Side-chain changes in a minibinder to an SGNH/GDSL hydrolase

The target is an SGNH/GDSL hydrolase family protein from Limosilactobacillus reuteri.

Target sequence: MYILGDNINTLEKKATLGEFIQEIHSVSPKAKIYWIYGWFGDYDTAFTPIKNACEANGATGIDVNDLNTTKNQNQLGATRHGINGETWRITRPGEAIHLGDKGMKAIADRVISNFDF

Starting binder sequence: QNYVDIILDPPPDPEKEKKGLAGSDNFKDANNLILVIKKNKDGSLDVKTFVYKKEEKTLTEREYVFKDVDALTDFLAEILYDFEHGLLQ

All structures and effects on binding described here are computed predictions, untested by experiment.

1. The first candidate carries D5G in the binder's first strand, where Asp5 grazes the target's Phe20 and Ile24. The predicted effect is strongly positive, and this candidate becomes the baseline. Gly5 lightly contacts target Tyr34 and Trp35. Backbone hydrogen bonds form from binder Asn2 to target Gly5 and from binder Ile6 to target Tyr34, while binder Ile7 meets target Ile24. Removing a carboxylate from nonpolar surroundings probably lets the binder's strand settle alongside the target's.

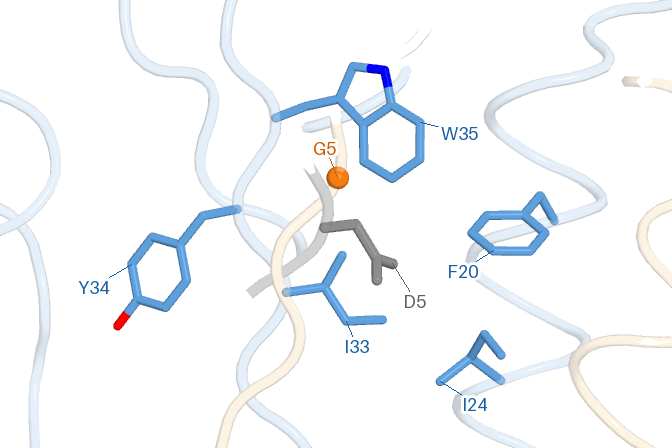
D5G, with the old side chain in gray, the new residue in orange, and target Phe20, Ile24, Ile33, Tyr34 and Trp35 in blue. Throughout, dashed lines are the polar contacts of just the one model drawn; a bond that most other predictions lack is treated as absent in the text.

2. K16R alters a lysine in the binder's first helix that rests against target Val27. Predicted binding is essentially unchanged, and the baseline stands. Arginine reaches the same valine, which suggests that either long, basic side chain serves equally well.

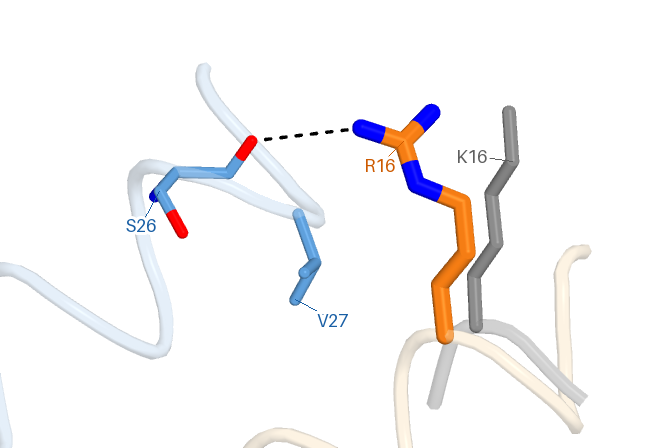
K16R beside target Ser26 and Val27.

3. This candidate combines K16I, G20L and D82E. In the binder's first helix, Lys16 contacts target Val27, and Gly20 skims target Glu23, Ile24 and Val27. In its second helix, Asp82 forms a salt bridge with target Arg80, lies against Gly82 and Ile83, and hydrogen-bonds to the Ile83 backbone. The combination is computed to be favorable and becomes the baseline. Ile16 makes only light contact, while Leu20 reaches target Phe20. Glu82 keeps the hydrogen bond but loses the salt bridge and sits near the like-charged target Glu86. Added nonpolar contact may explain the gain, although no single change can be credited.

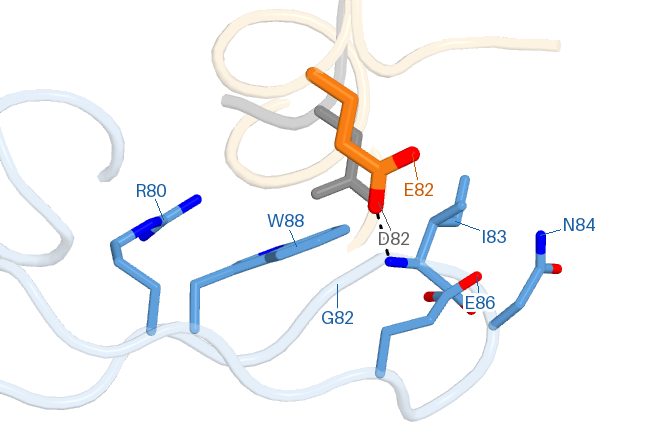
D82E among target Arg80, Gly82, Ile83, Glu86 and Trp88.

4. V4F replaces a first-strand valine that touches target Ile36 and shares a backbone hydrogen bond with it. The computed effect is neutral, so valine stays. Phenylalanine preserves both interactions, as might be expected where the pairing depends mainly on the backbone.

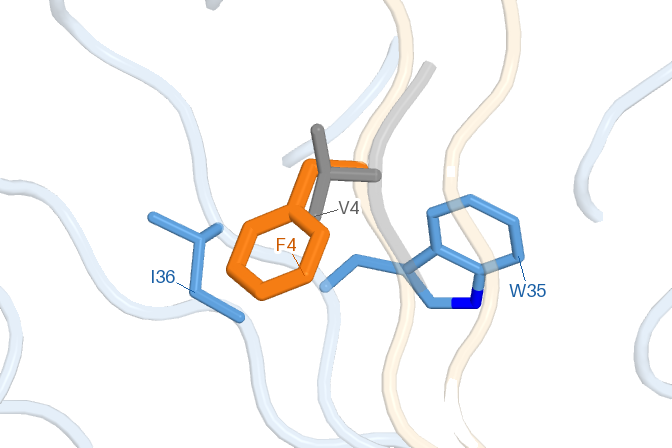
V4F next to target Trp35 and Ile36.

5. K19N shortens a first-helix residue that lies across target Glu23, Ile24 and Val27. The prediction hardly moves, and the baseline is kept. Asn19 contacts target Tyr2 instead. Target Phe20 loses binder Leu20 and Ile34 as partners but gains Ser24, so the rearranged contacts may roughly offset one another.

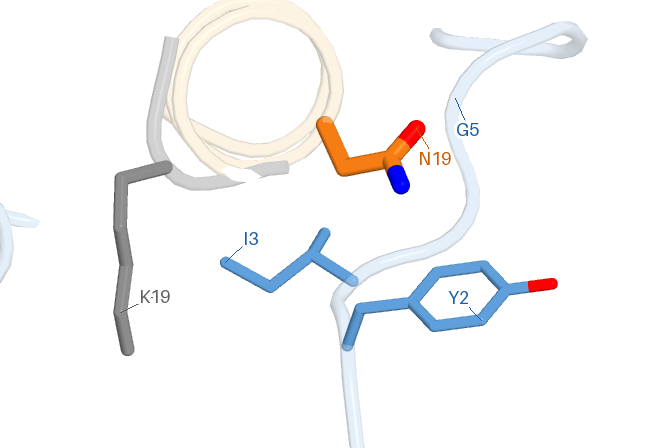
K19N near target Tyr2, Ile3 and Gly5, with the old binder laid onto the new pose.

6. G5M puts a side chain on the first-strand glycine that brushes target Tyr34 and Trp35. This candidate is predicted to match the baseline, which retains Gly5. Methionine nestles among target Phe20, Ile24, Ile33 and Trp35, but binder Tyr3 and Ile6 lose their packing against target Ile50 and Tyr34, respectively. Since glycine and methionine fare alike, the benefit of D5G probably comes from removing aspartate more than from making the residue small.

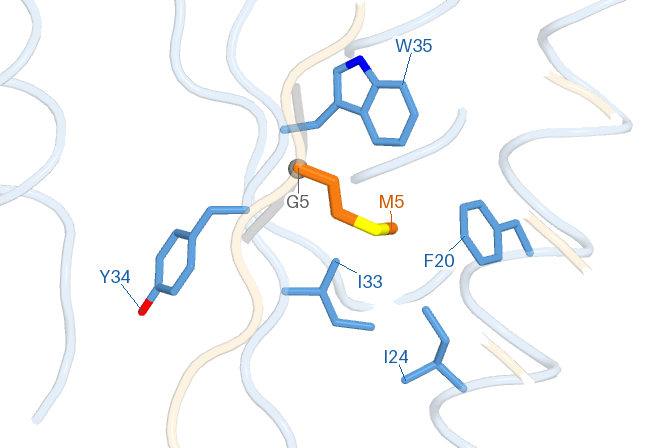
G5M with target Phe20, Ile24, Ile33, Tyr34 and Trp35.

7. E84M removes a charge late in the binder's second helix, where Glu84 leans on target Trp39. No appreciable effect is computed, and the change is set aside. Methionine contacts the same tryptophan, apparently offering the ring little more than glutamate does.

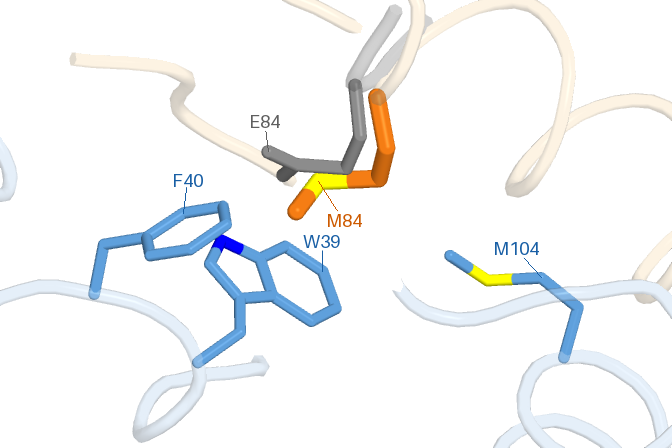
E84M beside target Trp39, Phe40 and Met104.

8. E78K reverses a charge in the second helix. Binder Glu78 forms a salt bridge with target Arg80, contacts Gly82 and Ile83, and lies close to the target's acidic Asp101. The predicted effect is positive, and Lys78 joins the baseline. Lysine keeps the contacts with Gly82 and Ile83 without the bridge, and a salt bridge appears elsewhere between binder Asp29 and target Lys14. Relief of repulsion from Asp101, perhaps helped by that new pair, seems to outweigh the lost attraction to Arg80.

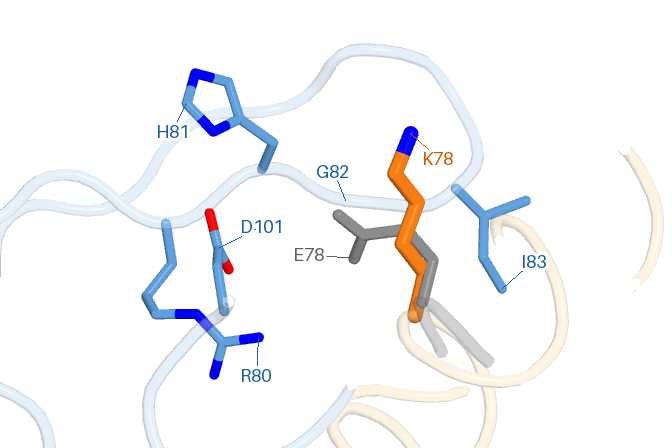
E78K with target Arg80, Gly82, Ile83 and Asp101.

9. P11N falls in the loop after the binder's first strand, where proline touches target Ser28. Computed binding stays about level, and proline is retained. Asn11 finds no lasting partner, while binder Asp9 meets target Ala31 and binder Asp13 gains a backbone hydrogen bond to target Ser28. The loop may compensate through these neighbors.

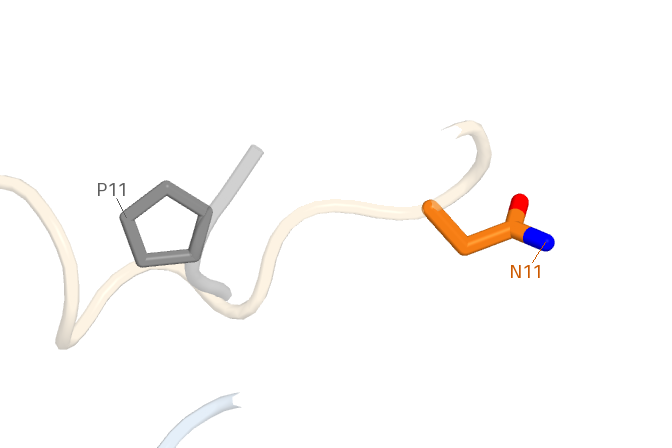
P11N, with the old binder laid onto the new pose and no target residue near enough to draw.

10. D9W, F27E and E82S are made together. In the binder's loops, Asp9 forms a salt bridge with target Lys32, and Phe27 contacts target Leu17 and Phe20. Helical Glu82 touches target Ile83 and Trp88 and hydrogen-bonds to the Ile83 backbone. The set is computed to be unfavorable and is dropped. Trp9 makes only glancing contacts, Glu27 has no steady partner, and Ser82 keeps just the hydrogen bond. The binder shifts, losing first-strand packing against target Tyr34 and Ile36. The broken salt bridge, a new charge near a nonpolar patch and the shorter side chain at position 82 could each contribute.

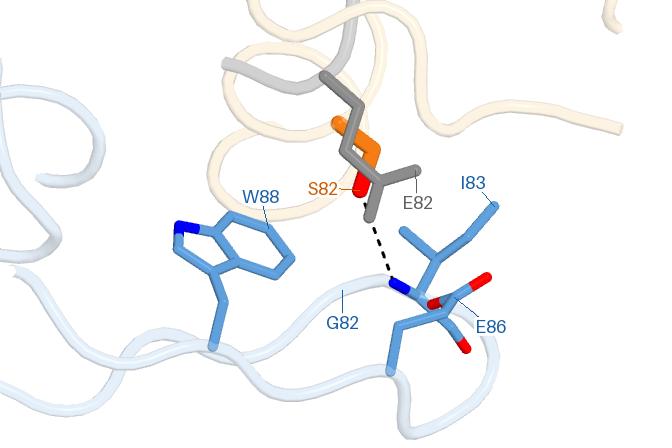
E82S with target Gly82, Ile83, Glu86 and Trp88.

11. E84Y replaces the second-helix glutamate, which in this baseline hydrogen-bonds to target Trp39 and contacts both Trp39 and Phe40. The predicted effect is negligible, leaving Glu84 in place. Tyrosine touches both rings and target Met104, but the hydrogen bond disappears, as does the contact of binder Leu80 with Trp39. The gains and losses plausibly cancel.

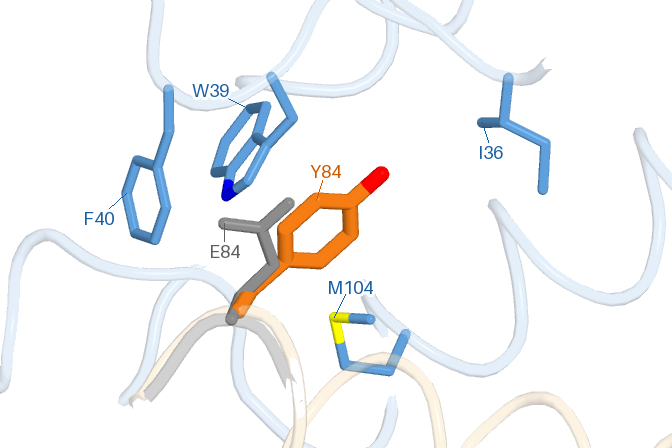
E84Y among target Ile36, Trp39, Phe40 and Met104.

12. The next candidate joins L20H in the first helix with D25N and K28H in the following loop. Binder Leu20 rests on target Phe20, binder Asp25 has no stable contact, and binder Lys28 just reaches target Glu12. Together the changes are computed to be neutral, and none is kept. The new contacts are all faint: His20 with target Ile24, Asn25 with target Ile8, Leu11 and Lys13, and His28 with target Lys14. The leucine's contact with Phe20 thus appears dispensable, at least in this combination.

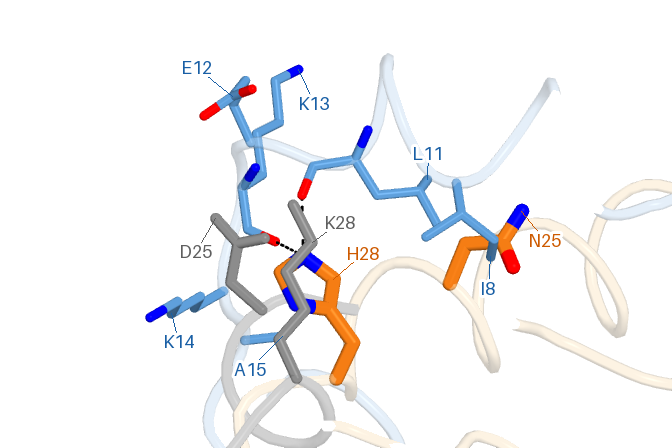
K28H and D25N near target Ile8, Leu11, Glu12, Lys13 and Lys14.

13. Q1D, L8P and L80P make up this candidate. The binder's terminal Gln1 touches target Ala46. First-strand Leu8 pairs with the backbone of target Lys32 and also contacts Tyr34, Phe115 and Phe117, while second-helix Leu80 lies against target Ile36 and Trp39. The predicted effect is strongly negative, and the baseline holds. Asp1 sits near the like-charged target Asp6, Pro8 loses the hydrogen bond and both phenylalanines, and Pro80 makes no steady contact. The binder moves, and its Val4 loses the backbone bond to target Ile36. Proline lacks an amide hydrogen and disturbs both strands and helices, a likely cause, though the individual effects cannot be separated.

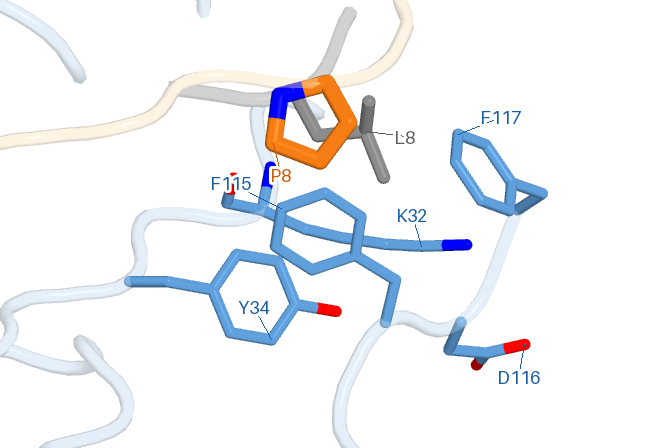
L8P with target Lys32, Tyr34, Phe115 and Phe117.

14. K39Y changes a lysine in the binder's second strand that lies against target Phe117. Predicted binding is much the same, so lysine remains. Tyrosine meets that phenylalanine and adds no partner, suggesting that lysine's hydrocarbon stem already suffices.

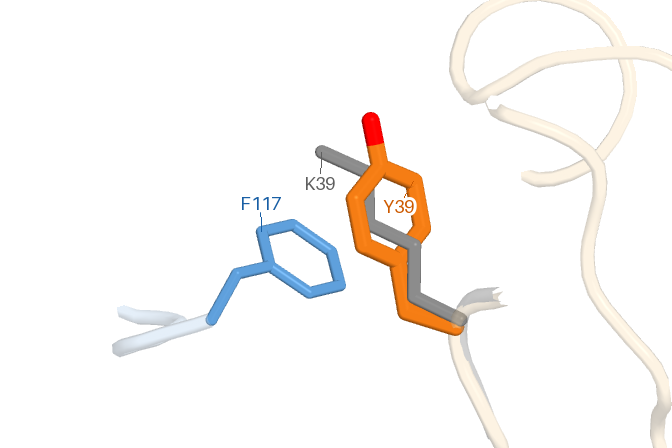
K39Y beside target Phe117.

15. F27V trims the binder loop residue that contacts target Leu17 and Phe20. The change is computed to be neither favorable nor unfavorable and is not adopted. Valine makes no persistent contact, so the ring seems to contribute little. Its loss alone is therefore unlikely to explain the result for candidate 10.

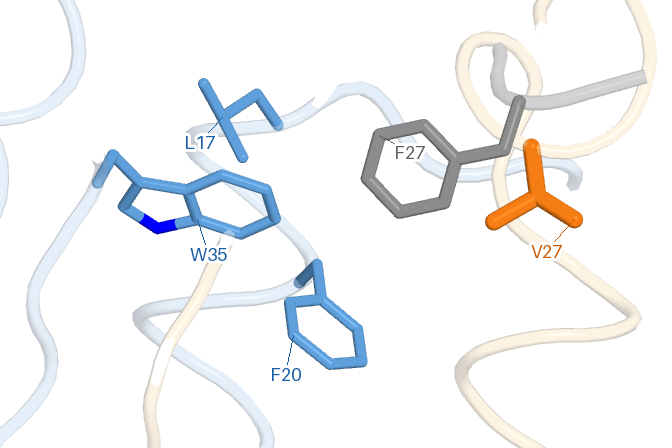
F27V with target Leu17, Phe20 and Trp35.

16. D74W enlarges a second-helix residue in slight contact with target Lys105. The predicted effect is neutral, and the baseline keeps Asp74. Tryptophan lies more fully against that lysine, while binder Leu8 loses its packing against target Lys32. The contacts do not clearly explain why the added surface brings no gain.

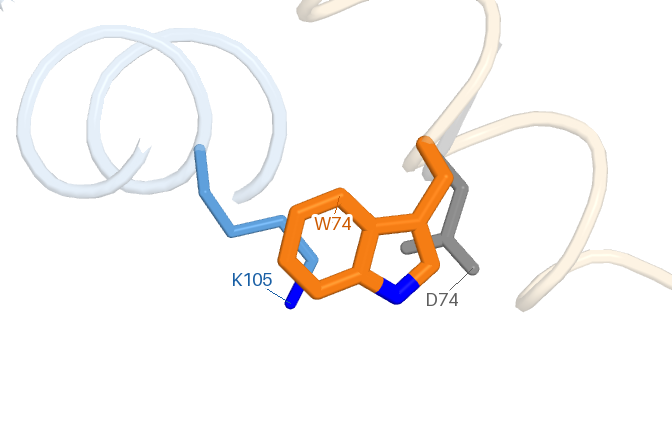
D74W next to target Lys105.

The best design overall is candidate 8, which carries D5G, K16I, G20L, E78K and D82E. It is computed to be far more favorable than the starting binder, and its interface is modeled with confidence.

Final binder sequence: QNYVGIILDPPPDPEIEKKLLAGSDNFKDANNLILVIKKNKDGSLDVKTFVYKKEEKTLTEREYVFKDVDALTDFLAKILYEFEHGLLQ

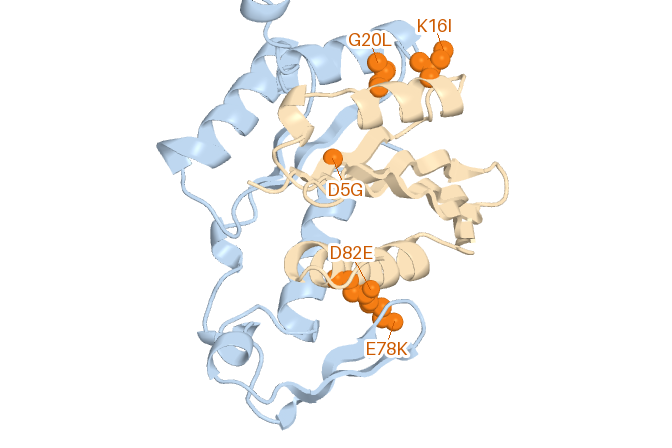
The final complex, with the target in pale blue, the binder in pale orange, and side chains that differ from the start as orange spheres.

The predictions favor a binder that grips this target with a strand and a helix. In the strand, binder Val4, Ile6 and Leu8 pair through their backbones with target Ile36, Tyr34 and Lys32, and the nonpolar side chains at positions 6 and 8 reach target Phe115. Binder position 5 accepts glycine or methionine and fares much worse with aspartate. Along the second helix, binder Leu72, Thr73 and Leu76 cover the surface around target Ile112, Leu80 meets target Ile36 and Trp39, and Tyr81 meets target Arg80 and Met104. These largely nonpolar contacts look central, although none is varied alone.

At binder position 78, lysine is preferred to glutamate, even at the cost of a salt bridge. Ile16, Leu20 and Glu82 are supported only as a group, with Glu82 hydrogen-bonding to the backbone of target Ile83. Aromatic replacements at binder positions 4, 39, 74 and 84 bring no predicted benefit. The predictions argue against an acidic residue at position 5 and, on the evidence of combined changes, against proline in the pairing strand or second helix and against replacing Asp9, Phe27 and Glu82 together with residues that give up most of their contacts.